# Minibinder variants against a Campylobacter thioesterase superfamily protein

The binder covered a surface of strands and neighboring loops on a Campylobacter thioesterase superfamily protein, where hydrophobic side chains lay among charged and polar ones.

Target sequence: MRVFKMRVEFYDVDSMEVAWHGNYVKFIEAARCAFLREVGYTYDDMKKDGFAYPIVKMDFKFIHPAFFGDELDVEVALLECDTFLKFSYKIKNAQSGKLLCKATTSQVCVEIDGLKTCFILPEVARKRLEKERG

Starting 78-residue minibinder: MRLLTEEEGIDELMRRLMKVDPPFFRRNYRRVMESGDARYLLMLIQDYIDEHPENAPKAKAAIRRVAARYRGVDAASQ

Predicted structure:
Amino acid sequence: MRVFKMRVEFYDVDSMEVAWHGNYVKFIEAARCAFLREVGYTYDDMKKDGFAYPIVKMDFKFIHPAFFGDELDVEVALLECDTFLKFSYKIKNAQSGKLLCKATTSQVCVEIDGLKTCFILPEVARKRLEKERG
Amino acid sequence: MRLLTEEEGIDELMRRLMKVDPPFFRRNYRRVMESGDARYLLMLIQDYIDEHPENAPKAKAAIRRVAARYRGVDAASQ
């Protein structure tokens, strides 16, 4: 599990100064990309290996709102890297520690050339990611 | 033993999943086979596992067994 900091900006909020639900996709994507960067196996590395990992499912539970100016701690954990590439997320207010949102994403592996589905992640990805689970 | 094509892999995986949860996978059989799409089937399995986590090991074992017989140059053999 790794934690990434973010701030709710004015362009993230609606007229009530509440973070709009669609922006949570951006928050967790940024956190997932940061996770992979720290691990040393980014989407660019995956692309160089010949593979793409389209998102096939996202789940969100919106527990409490995030407001303009809030500082967020986004916790990211790699749950699976065998059949699916699966991450979990907890978004907390950094000052209060209050849980604001829980999320999960699932990705499948495809060959970039022809978008042919891989039933499991390629060995190169599994070897790079396995020790980062949890 | 020869490697399965994508269509054969989908069919084999559905046959194995019929042993995991016959009502669910029988109900979805036509839609999966008409799609001819391994991604669609994996998405369906993911939804199934999320609702039936007790069956996740059996479902994933089925996927791994098919993957061992369905090898694009890049997936199972590397």

Binder helix 3 crossed target strand residues Val56, Lys57, Lys86 and Ser106 and reached Phe84 in a loop. Helix 4 met the target loop carrying Phe119 and Ile120, and helix 1 also touched Phe119. All structures and binding effects here were predicted by computation, not measured experimentally. Each variant was compared with the parent sequence, the best design up to that point, and all mutations were in the binder.

## p.Asp74Ser

The mutation p.Asp74Ser was predicted to leave binding about the same. This loop aspartate only grazed target Pro122, and serine found no stable partner. The parent sequence was kept.

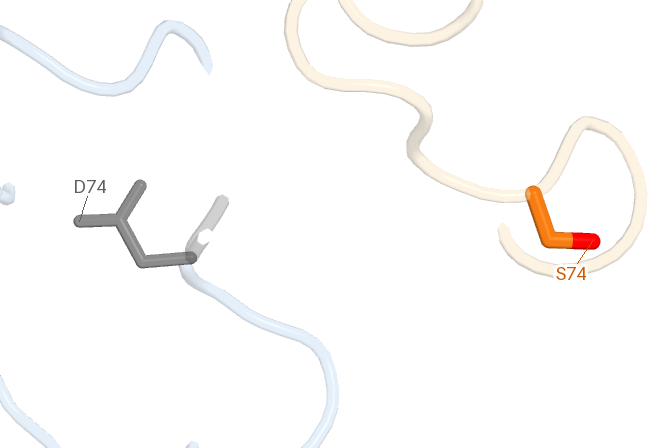
The p.Asp74Ser site, old binder overlaid on the new pose, with the old side chain gray, the new orange, and no target residue (otherwise blue) near enough to draw. The close-ups each come from a single predicted structure, whose polar contacts are dashed; the discussion ignores those that don't recur across predictions.

## p.Gly72Ser

With p.Gly72Ser, the modelled interaction hardly changed, and glycine stayed. Either loop residue merely brushed target Glu111 and Lys116.

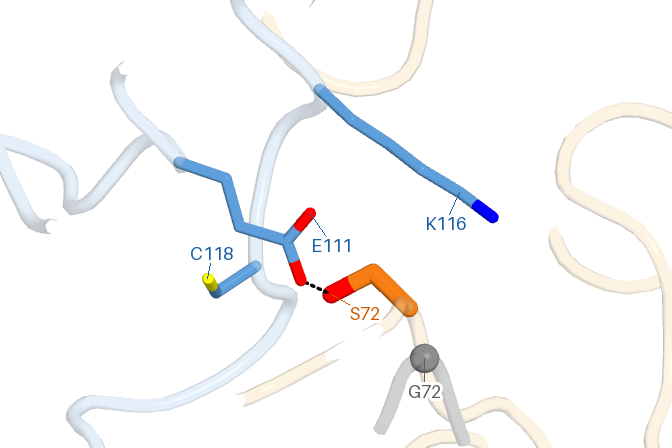
The p.Gly72Ser site with target Glu111, Lys116 and Cys118.

## p.Gln78His

At the binder's C-terminus, p.Gln78His was computed to be neutral and was not kept. Neither side chain engaged the target consistently.

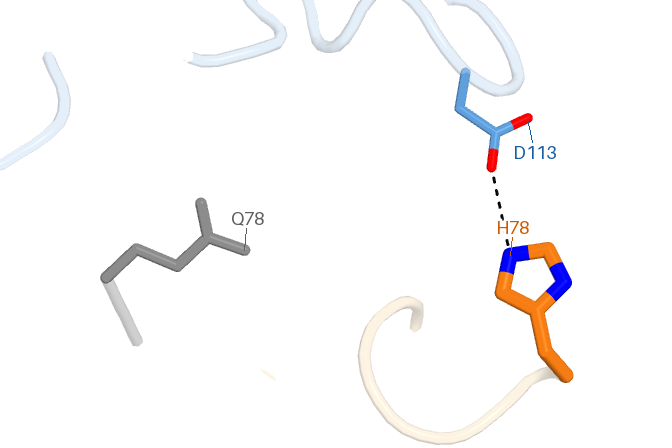
An overlay for p.Gln78His with target Asp113.

## p.Ala67Leu

In helix 4, p.Ala67Leu was predicted to impair binding severely. Alanine had rested against target Ile120, whereas the leucine variant could not be placed reliably on the target. The larger side chain may not have fitted, although no dependable contacts were available to confirm this. Alanine was retained.

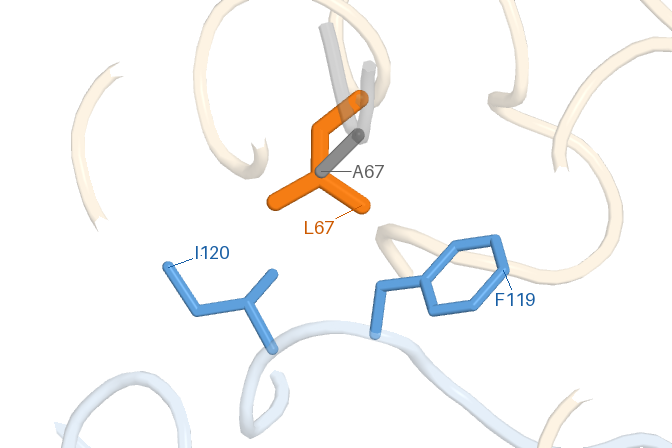
The p.Ala67Leu site with target Phe119 and Ile120.

## p.Asp47Trp

The helix 3 mutation p.Asp47Trp was expected neither to help nor to hurt. A salt bridge with target Lys57 gave way to packing against the same lysine. Binder Ile63 gained contact with target Phe84, while binder Arg39 lost target Val56. These exchanges may have balanced out, and the parent sequence stood.

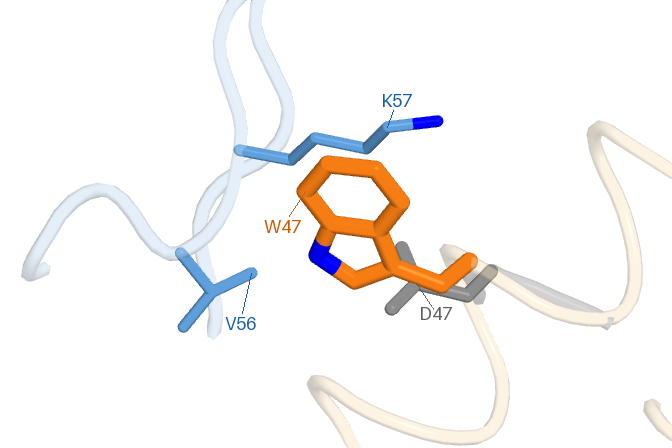
The p.Asp47Trp site with target Val56 and Lys57.

## p.Ser77Pro

Predicted binding stayed level with p.Ser77Pro, which was set aside. Unlike the loop serine, proline packed against target Phe51, and binder Arg71 gained a salt bridge with target Glu111. The added contacts thus brought no evident advantage.

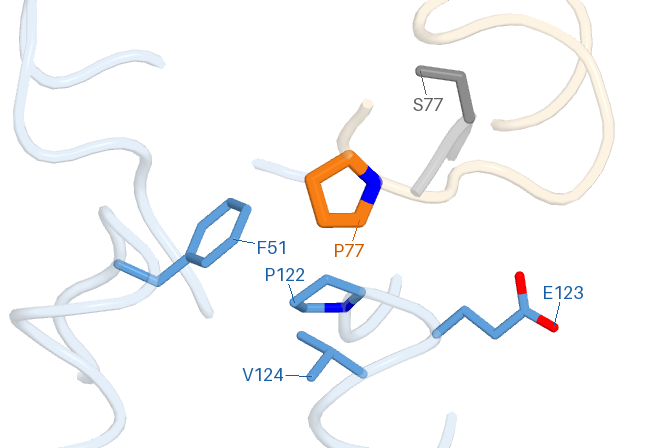
An overlay for p.Ser77Pro with target Phe51, Pro122, Glu123 and Val124.

## p.Asp74Arg

The charge reversal p.Asp74Arg had little computed effect and was not adopted. Arginine lost the glancing contact with target Pro122 and, like serine, made no lasting one, suggesting that charge mattered little at this loop position.

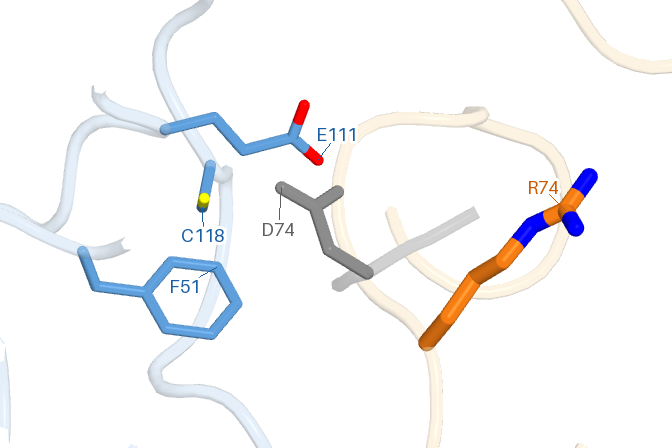
The p.Asp74Arg site with target Phe51, Glu111 and Cys118.

## p.Glu51Asp

Shortening a helix 3 side chain through p.Glu51Asp was computed to be neutral. Neither acid had a steady target partner, and glutamate remained.

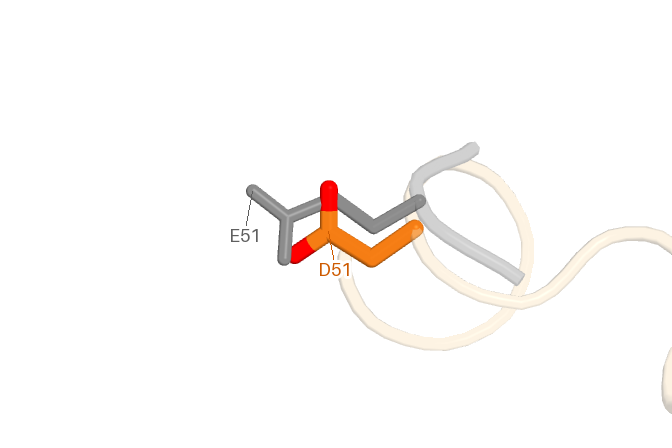
The p.Glu51Asp site, with no target residue near enough to draw.

## p.Gln46Leu

In helix 3, p.Gln46Leu was predicted to improve binding. Glutamine had packed against target Phe84 and Ser106 and hydrogen-bonded to that serine. Leucine gave up the bond but kept both packing partners and added target Lys57 and Lys86. Lysine carries a long hydrocarbon stem below its charged tip, so a site lined by lysines and an aromatic ring could plausibly favor a nonpolar occupant. This variant became the parent sequence.

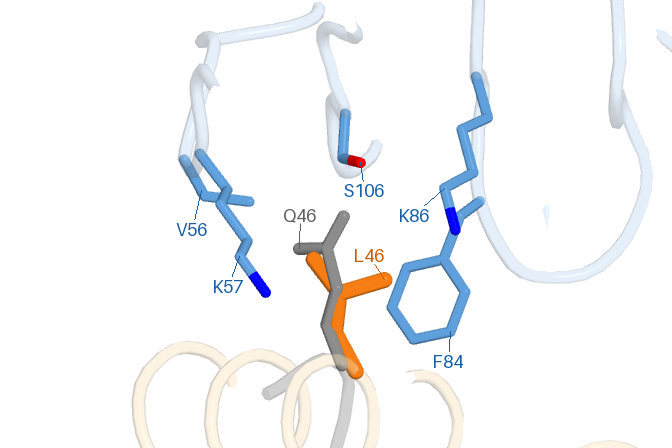
The p.Gln46Leu site with target Lys57, Phe84, Lys86 and Ser106.

## p.Ile49Thr

The modelled interaction was about as strong with p.Ile49Thr, which was not carried forward. Threonine lost the faint contact between this helix 3 position and target Phe84, and binder Lys60 stopped packing against target Thr83. Neither contact appeared essential.

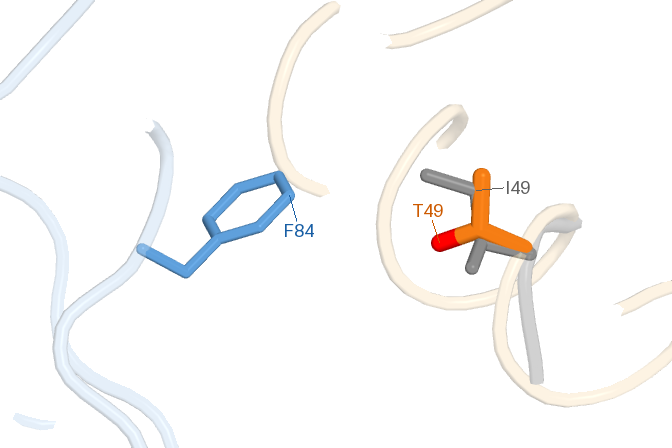
The p.Ile49Thr site with target Phe84.

## p.Asp50Arg

Reversing a helix 3 charge with p.Asp50Arg was predicted to diminish binding. Aspartate had formed salt bridges with target Lys57 and Lys86, despite lying near target Asp59. Arginine paired with Asp59 instead, but brought positive charge close to Lys57. Complementing the lysines apparently mattered more, and aspartate was kept.

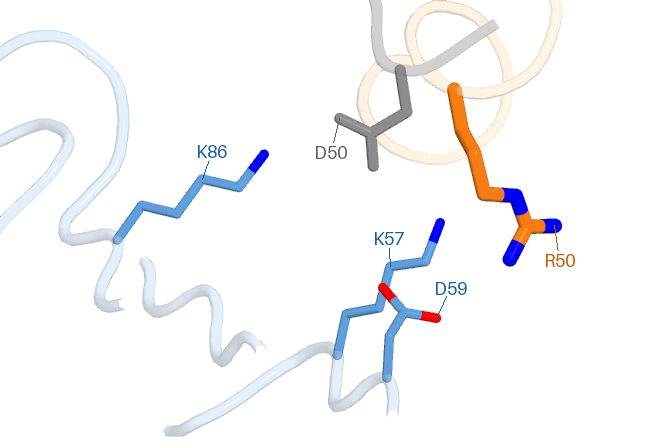
The p.Asp50Arg site with target Lys57, Asp59 and Lys86.

## p.Leu46Lys

With p.Leu46Lys, the modelled interaction got much weaker. Lysine still packed against target Phe84 and Ser106 and even restored the hydrogen bond to Ser106. However, it lost leucine's packing against the target lysines and placed a like charge beside Lys86, whose salt bridge with binder Asp50 disappeared. Repulsion probably outweighed the regained bond, illustrating how one mutation can disturb a neighbor's interaction. Leucine stayed.

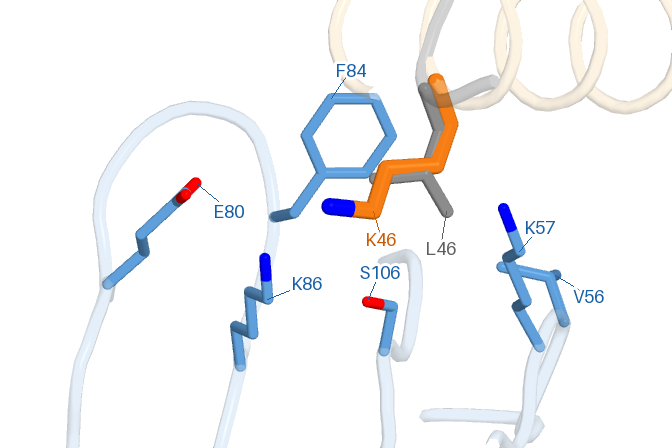
The p.Leu46Lys site with target Lys57, Phe84, Lys86 and Ser106.

## p.Leu42Met and p.Ile63Ala

Together, p.Leu42Met and p.Ile63Ala were predicted to boost binding greatly. In helix 3, leucine had packed against target Val108 and Phe119, whereas methionine engaged Phe84 and Phe119. In helix 4, isoleucine had packed against target Thr83 and Phe119, whereas alanine only skimmed those residues and Ile120. Binder Ile45 gained contact with target Phe84, and binder Lys60 lost its packing against target Thr83.

Flexible methionine often fits well against aromatic rings, and the smaller alanine may have let the helices settle differently. Neither mutation was tested alone, so the credit could not be divided. Both entered the parent sequence.

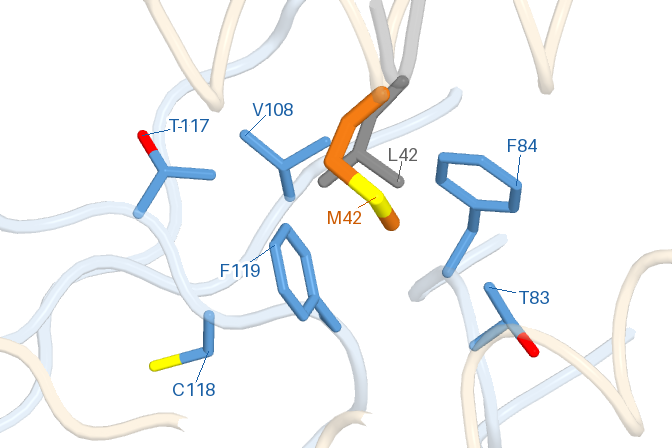
The p.Leu42Met site with target residues including Phe84, Val108 and Phe119.

## p.Val73His

The loop mutation p.Val73His made no appreciable difference to predicted binding. Neither residue held a target contact, although binder Leu46 lost its packing against target Lys86. Valine was retained.

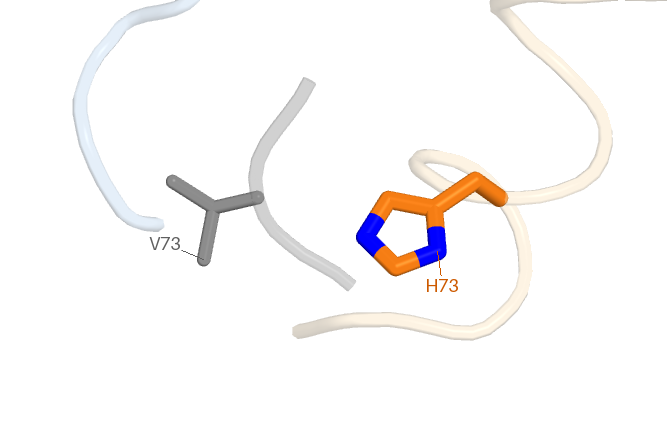
An overlay for p.Val73His, with no target residue near enough to draw.

## p.Gly9Val and p.Ala67Ile

Combining p.Gly9Val and p.Ala67Ile was computed to be highly unfavorable. In helix 1, valine packed against target Phe119, which glycine had scarcely reached. In helix 4, isoleucine kept alanine's contact with target Ile120 and added Phe119. Binder Lys60 also gained a salt bridge with target Asp82. Yet binder Val66 and Tyr70 both lost their packing against target Phe119, and Tyr70 lost its hydrogen bond to the backbone of target Thr117.

The added bulk may have displaced helix 4. That reading agreed with p.Ala67Leu, although the valine could also have contributed. Neither mutation was kept.

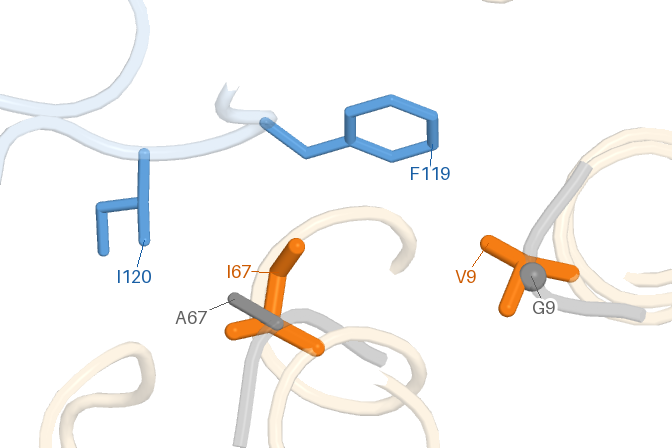
The p.Ala67Ile and p.Gly9Val sites with target Phe119 and Ile120.

## p.Arg71Gln

In helix 4, p.Arg71Gln was expected to help binding. Arginine had only grazed target Lys116. Glutamine packed against target Cys118 and hydrogen-bonded to the backbone of Phe119 and Ile120, while binder Ala38 lost its packing against target Phe119. An amide can both donate and accept hydrogen bonds, which probably suited the available backbone of this loop. The mutation was carried forward.

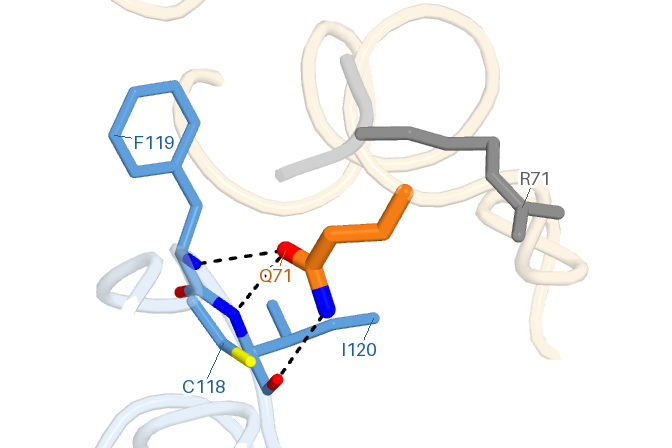
The p.Arg71Gln site with target Cys118, Phe119 and Ile120.

## The final design and the target's preferences

The best design combined p.Leu42Met, p.Gln46Leu, p.Ile63Ala and p.Arg71Gln. Its interface was confidently modelled, and its predicted binding was far better than that of the start.

Final sequence: MRLLTEEEGIDELMRRLMKVDPPFFRRNYRRVMESGDARYLMMLILDYIDEHPENAPKAKAAARRVAARYQGVDAASQ

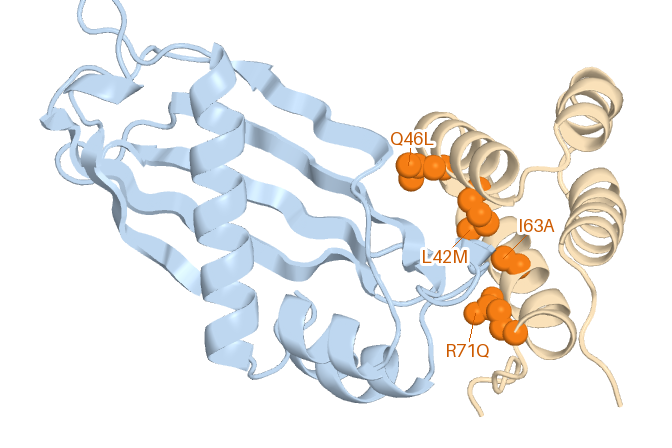
The whole final complex, with the target pale blue, the binder pale orange, and side chains differing from the start as orange spheres.

The predictions favored hydrophobic packing around two target rings. Binder Ile45, Leu46 and Ile49 met target Phe84, binder Leu13, Val66 and Tyr70 met target Phe119, and binder Met42, favored jointly with a small Ala63, touched both. Around this core, they favored an acid at binder position 50 for target Lys57 and Lys86, alanine at 67 against target Ile120, and a glutamine amide at 71 for the target's loop backbone.

Mutations in the binder's C-terminal loop offered no computed gain. The predictions argued against positive charge at binder positions 46 and 50, and against a bulkier side chain at 67, alone or with added bulk at 9.